Mutating a nanobody against a Streptomyces DUF6233 protein

An asparagine in a surface loop stands out at this site, because both CDR1 and CDR3 of the starting nanobody reach it. It belongs to our target, a DUF6233 domain-containing protein from Streptomyces. All structures and binding outcomes here are computational estimates, and none has been measured.

The target, possibly a single domain of the protein: MKTHFVVQQKRTPRSPEPAFIHLSDCTMIEGTPHPIRPDEARAALADPNIEPCRFCRPDTGLGILE

The starting nanobody: QVQLVESGGGLVQAGDSLRVSCAGSGFFFRLYSLGWFRQAPGKEREFVASIRYEGGTEYADSVRGRFTISRDNAESMMYLQMNSLKPEDTAVYYCAATLDWGADLEDEDEYDYWGQGTQVTVSS

Predicted structure:
Amino acid sequence: MKTHFVVQQKRTPRSPEPAFIHLSDCTMIEGTPHPIRPDEARAALADPNIEPCRFCRPDTGLGILE
Amino acid sequence: QVQLVESGGGLVQAGDSLRVSCAGSGFFFRLYSLGWFRQAPGKEREFVASIRYEGGTEYADSVRGRFTISRDNAESMMYLQMNSLKPEDTAVYYCAATLDWGADLEDEDEYDYWGQGTQVTVSS
């Protein structure tokens, strides 16, 4: 995979559990991730159902400060 | 907050065309898979068409070749172009969205968000 960022889908349909954005080499990825461009990842983190992985901190890599 | 709003329904004659639209807001539209469902009076809601996050499409057999689903991610819009309309196409048409990329998009229980519907009536 050539991208630095991936989005991990929601684990269970109709679940309150969010989807996660990871760095592509994150060891915490579960399931099959999908590539996402950095500009899209920044916009996606505004979605109420999408969160950054707390382990690999893609928000830091995207220039988003906590 | 997440919203889906359908528009473009109306009364048309058999053989006519009509385009219904679904506007999404409050979520990152491009990452969602989307679907159209319809419900005629006294019937269960049924699958019409779906379009995945990557652009793959599926159609119910009853509409294949007559209906075309599309999406415009820049405008956060999904469309259903309905050609060669028949009286049996009369229904309330609903759009729906899910972030689950592995979902069976023909299954209404897979979708997290729903619009309120737009009425399409096809007279003979």

Numbering runs sequentially along each chain and follows no antibody scheme. In CDR1, binder Phe28 lies against a target helix, Arg30 pairs with target Glu40, Leu31 touches target Val7, and Tyr32 hydrogen-bonds to target Asp47 and Asn49. In CDR3, binder Leu99 and Tyr113 also meet Asn49, while Asp100 and Trp101 lie along the target stretch from Val7 to Pro13. Each variant is made from the baseline, the best design so far, and compared with it.

1. The model takes G26D+Y32F+W101D first, and the combination appears to impair binding. In the baseline, binder Gly26 grazes target Pro48, Tyr32 bonds to target Asp47 and Asn49, and Trp101 rests on target Val7, Gln9 and His34. The variant cannot be placed reliably. Losing a hydroxyl and trading a broad ring for a small acid are both plausible costs, but their effects cannot be separated here.

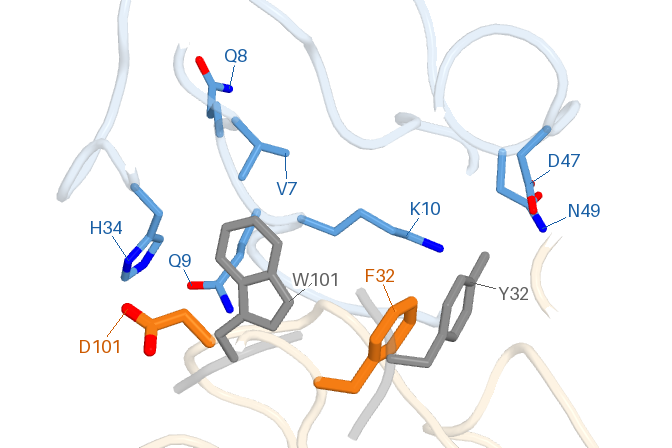
W101D and Y32F near target Val7, Gln9, His34, Asp47 and Asn49, with old side chains gray, new ones orange and target residues blue. Here and below, any dashes link polar atoms that lie close in one sampled model; only those that persist from model to model count as bonds in the text.

2. Versus the baseline, G26L is predicted to bind worse. Binder Gly26 in CDR1 makes only glancing contact with target Pro48, and the leucine variant has no dependable pose, so contacts do not explain the loss. Glycine may allow a loop shape that other residues disfavor.

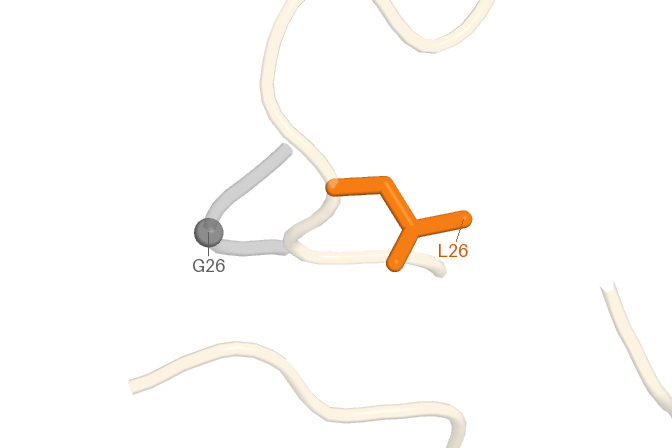
G26L laid onto the earlier design's pose, with no target residue close enough to draw.

3. Variant G26D+Y32N+Y53I gives a predicted affinity loss. It replaces the same glycine, shortens the binder side chain that reaches target Asp47 and Asn49, and removes a CDR2 ring that brushes target His34. The new contacts are uncertain, and any of these mutations could be responsible.

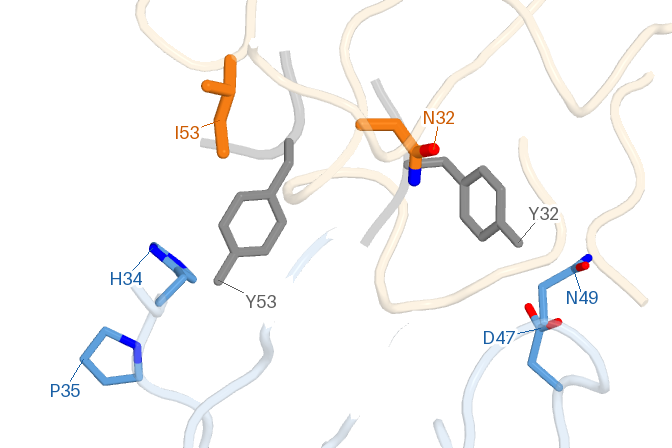
Y32N and Y53I with target His34, Pro35, Asp47 and Asn49.

4. Per the model, D100F probably leaves recognition of the target intact. Binder Asp100 in CDR3 rests on target Pro13, whereas phenylalanine spreads across Lys10, Arg11, Thr12 and Pro13. An aromatic ring suits proline and the aliphatic parts of its neighbors, yet the broader contact brings no clear advantage, and the baseline stays.

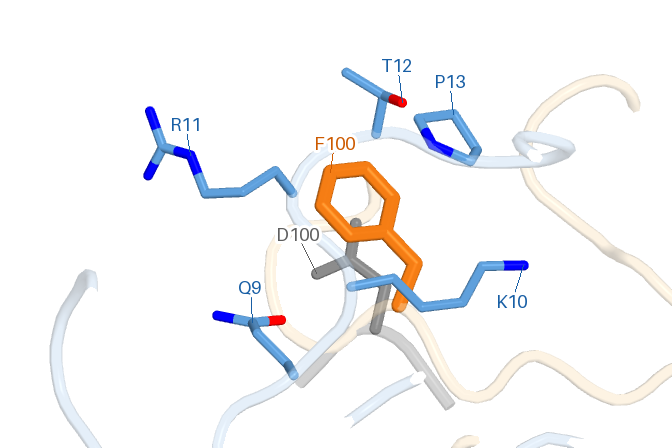
D100F beside the target loop from Gln9 to Pro13.

5. Modeled next is G26S+Y53W+Y111H, which appears to impair binding. Beforehand, binder Gly26 and Tyr53 only skim target Pro48 and His34, and Tyr111 in CDR3 has no lasting partner. No trustworthy complex emerges afterward. A changed loop shape or crowding by tryptophan is conceivable, but neither is demonstrated.

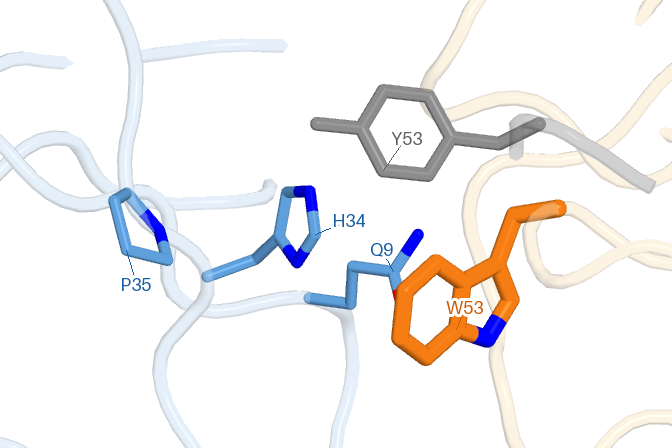
Y53W near target Gln9, His34 and Pro35.

6. Against the baseline, Y113Q is expected to bind about equally well. Binder Tyr113, at the end of CDR3, hydrogen-bonds to target Asn49, while the shorter glutamine holds no consistent contact. That bond therefore seems dispensable. The baseline is unchanged.

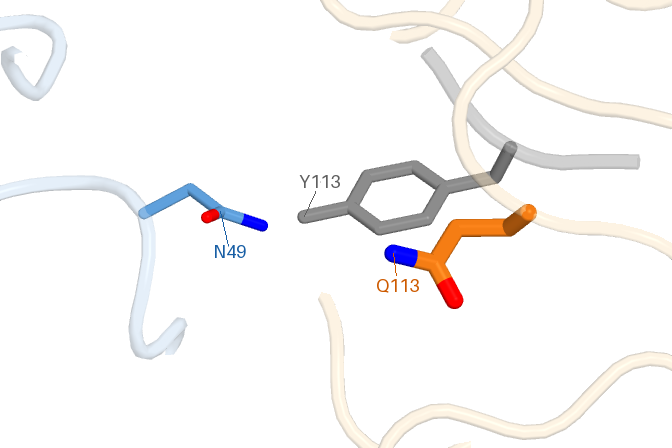
Y113Q beside target Asn49.

7. Variant Y32L+D109E+E110V comes out near parity in predicted affinity. Binder Leu32 gives up the tyrosine's bonds to target Asp47 and Asn49, position 109 loses a faint touch on target Arg14, and position 110 remains unengaged. Binder Phe28 also loses its backbone hydrogen bond to Asp47, but binder Val2 gains one, and Phe27 settles on target Ala43 and Ala44. This rearrangement may offset the losses. The mutations are not kept.

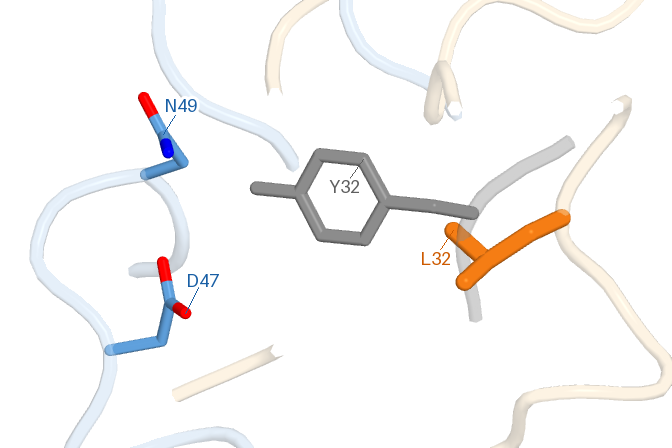
Y32L with target Asp47 and Asn49.

8. By the model's estimate, Y53F+E110Y+Y113R probably leaves recognition much as it is. Binder Phe53 sits more fully against target His34 than the tyrosine does, Tyr110 finds a new contact with target Pro13, and Arg113 preserves a hydrogen bond to target Asn49. The added packing yields no evident net benefit, so the starting design remains the baseline.

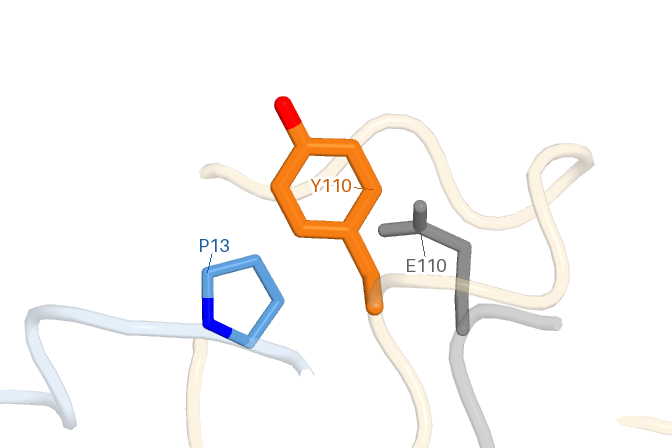
E110Y next to target Pro13.

9. When R30E+Y32R+Y111T is modeled, it appears to impair binding severely. Binder Arg30 normally forms a salt bridge with target Glu40, and glutamate there would set like charges together. Arginine also replaces the ring facing target Asp47 and Asn49, while binder position 111 has no stable contact to lose. Repulsion is a reasonable suspect, but the variant lacks a credible pose and no mutation is isolated.

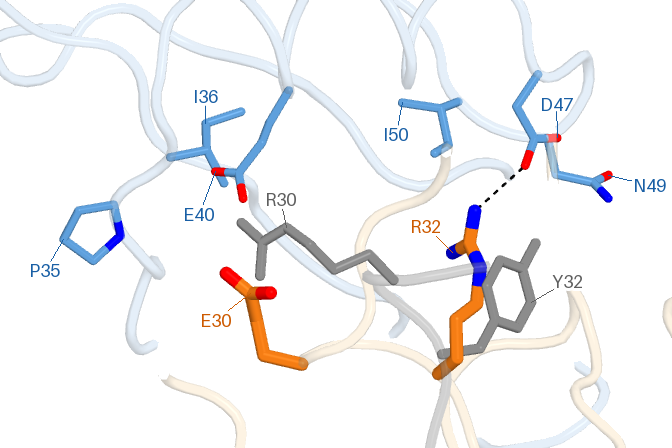
R30E and Y32R among target residues including Glu40, Asp47 and Asn49.

10. Compared with the baseline, D100F+G102D+Y111F is predicted to bind better. Binder Phe100 extends the contact with target Pro13 to Arg11 and Thr12. Where glycine has no steady partner, Asp102 hydrogen-bonds to target Gln9 through both backbone and side chain. Binder Phe111 just reaches target Arg14, and Leu99 gains a backbone-to-backbone bond with target Lys10. Since D100F alone is neutral, the gain seems to need at least one companion mutation, plausibly Asp102 fastening CDR3 to the target loop. This variant becomes the baseline.

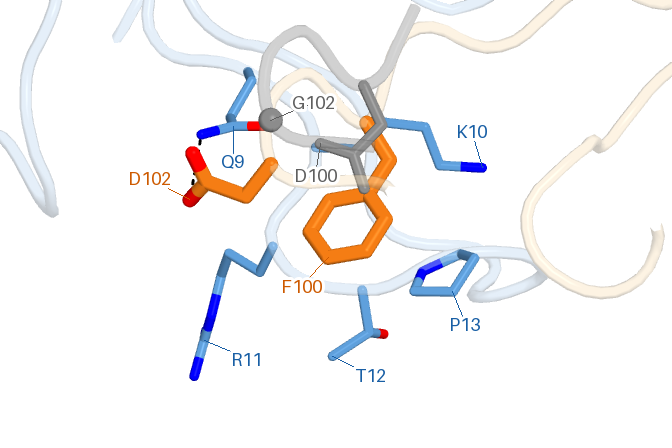
D100F and G102D along target Gln9, Lys10, Arg11, Thr12 and Pro13.

11. Variant Y32S brings a large predicted affinity loss. Binder Tyr32 leans on target Asp47 and hydrogen-bonds to both it and Asn49. Serine keeps a hydroxyl but is probably too short to deliver it there, and the model finds no convincing placement for the nanobody.

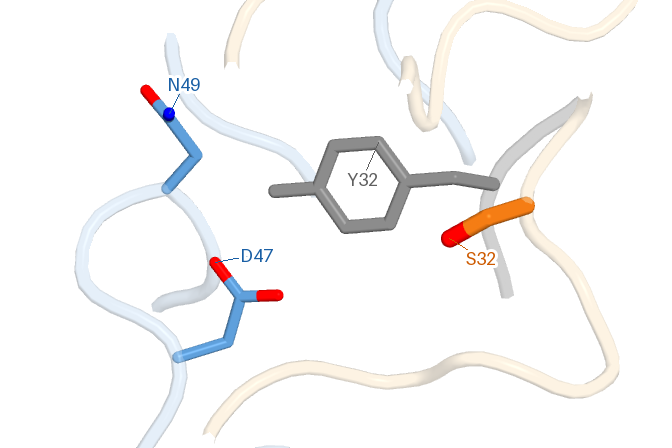
Y32S near target Asp47 and Asn49.

12. Per the model, Y32F probably impairs recognition greatly. The binder keeps its ring and loses only the hydroxyl that bonds to target Asp47 and Asn49, yet the pose again becomes uncertain. Together with serine, this suggests that the baseline needs a hydroxyl held at tyrosine's reach. Leucine is tolerated in variant 7, but in a different background and with rearranged contacts.

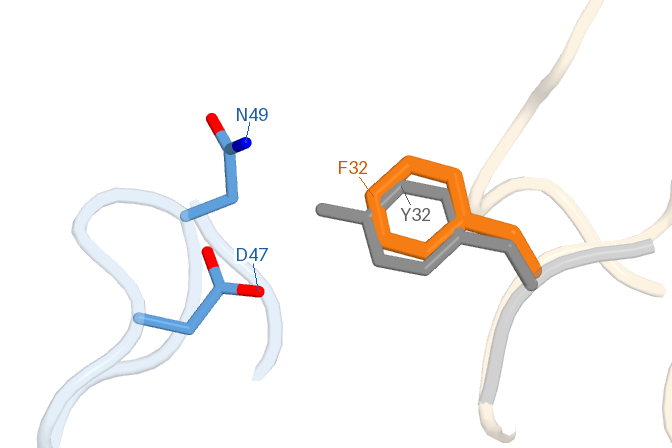
Y32F near target Asp47 and Asn49.

13. Here the model takes F28K, and it appears to weaken binding sharply. Binder Phe28 covers target Glu40, Ala43 and Ala44, with its backbone bonded to Asp47. No reliable complex is obtained with lysine. The alanines offer a nonpolar surface that likely suits a flat ring better than a flexible, charged chain, even with acids nearby.

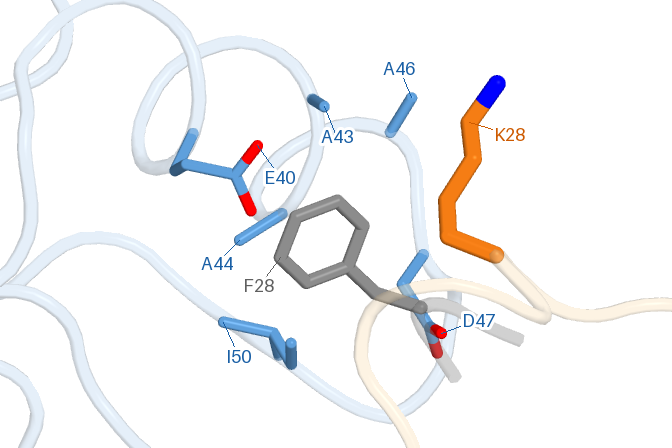
F28K with target residues including Glu40, Ala43, Ala44 and Asp47.

14. Versus the baseline, E54D+L99M+F100I is computed to bind worse. Binder position 54 in CDR2 is unengaged either way. Leu99 bonds to the backbone of target Lys10 and nestles against Lys10, Asn49 and Ile50, whereas Met99 meets target Ala19 instead. Ile100 retains target Thr12 and Pro13 but exchanges Arg11 for Lys10. Binder Asp102 also loses its bonds to target Gln9, and Tyr53 its packing on target His34. CDR3 may be seated less well, though no single mutation can be blamed.

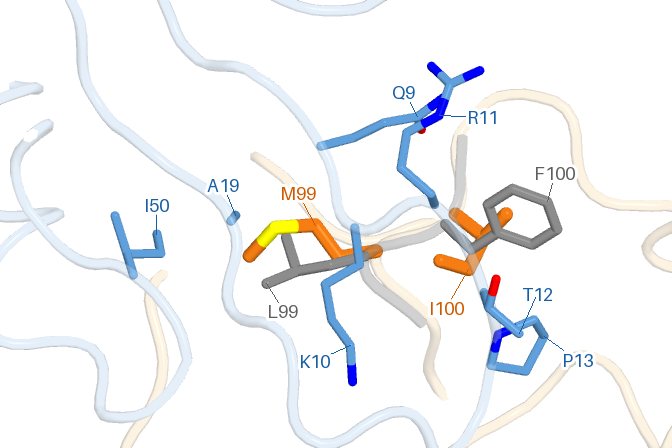
L99M and F100I with target Gln9 through Pro13, Ala19 and Ile50.

15. Variant Y113Q, now made on the baseline from variant 10, gives a predicted affinity gain. Binder Tyr113 bonds to and presses against target Asn49, which glutamine scarcely reaches, and binder Asp112 loses a hydrogen bond to the backbone of target Arg14. These contacts do not explain the gain. The same mutation is neutral in variant 6, so its effect seems to depend on background. It is carried forward.

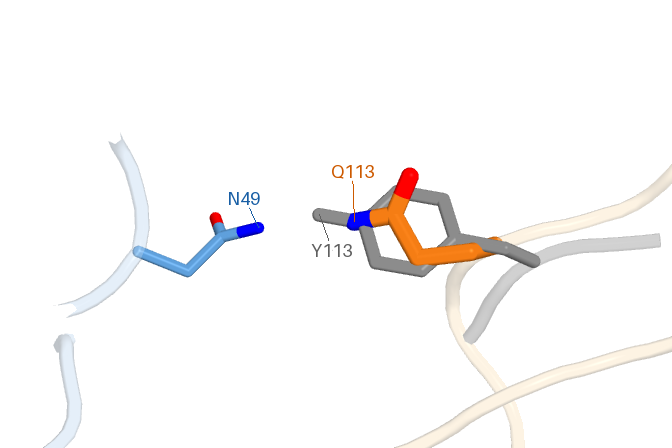
Y113Q alongside target Asn49.

16. According to the model, Y53F probably enhances recognition of the target. In the baseline, binder Tyr53 both packs against and hydrogen-bonds to target His34, while phenylalanine keeps only the packing. Perhaps that bond does not repay the cost of stripping water from the hydroxyl. The mutation is also part of neutral variant 8, but here it is isolated, and it is kept.

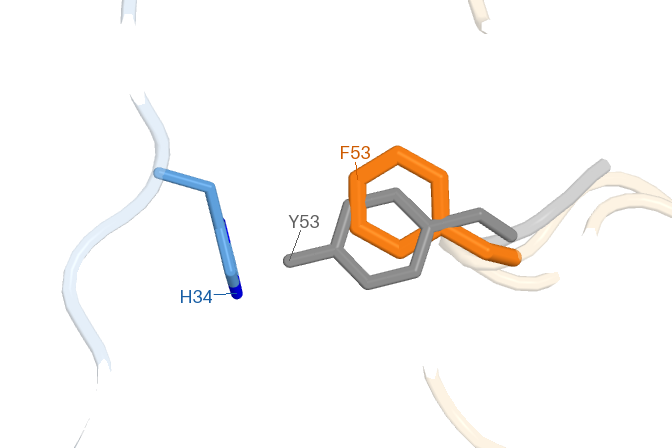
Y53F beside target His34.

The best design overall is variant 16, which carries Y53F+D100F+G102D+Y111F+Y113Q. It is predicted to bind far better than the start, and its interface is modeled with confidence.

The final nanobody: QVQLVESGGGLVQAGDSLRVSCAGSGFFFRLYSLGWFRQAPGKEREFVASIRFEGGTEYADSVRGRFTISRDNAESMMYLQMNSLKPEDTAVYYCAATLFWDADLEDEDEFDQWGQGTQVTVSS

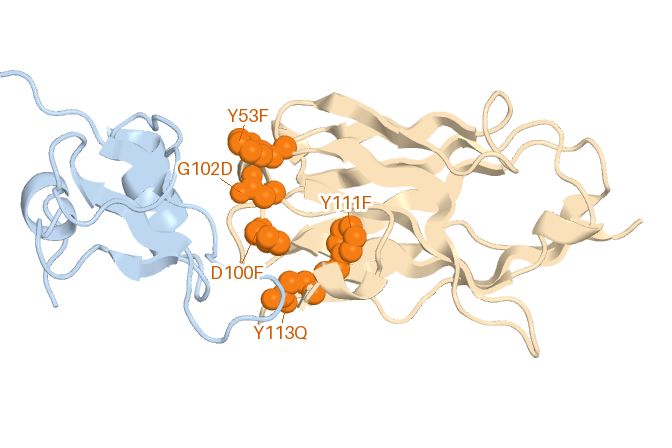
The whole final complex, with the target pale blue, the binder pale orange and side chains that differ from the start as orange spheres.

For this target, the predictions favor a binder that keeps its starting CDR1. That means glycine at 26, an aromatic Phe28 on the target's helical alanines, a positive Arg30 opposite target Glu40, a nonpolar Leu31 on target Val7, and Tyr32 offering its hydroxyl to target Asp47 and Asn49. In CDR2, they favor a plain phenyl ring at 53 against target His34.

In CDR3, they favor a close fit along the target loop from Gln9 to Arg14. Binder Leu99, Phe100 and Trp101 supply nonpolar packing, Asp102 hydrogen-bonds to target Gln9, and Asp109 and Asp112 form salt bridges with target Arg14 and Lys10, respectively. In that setting, glutamine is preferred to tyrosine at binder position 113.

The clearest things to avoid in the binder are leucine at 26, lysine at 28, and serine or phenylalanine at 32. Acids at 30 or 101, and methionine at 99 with isoleucine at 100, also accompany predicted losses, although that evidence comes only from combined mutations.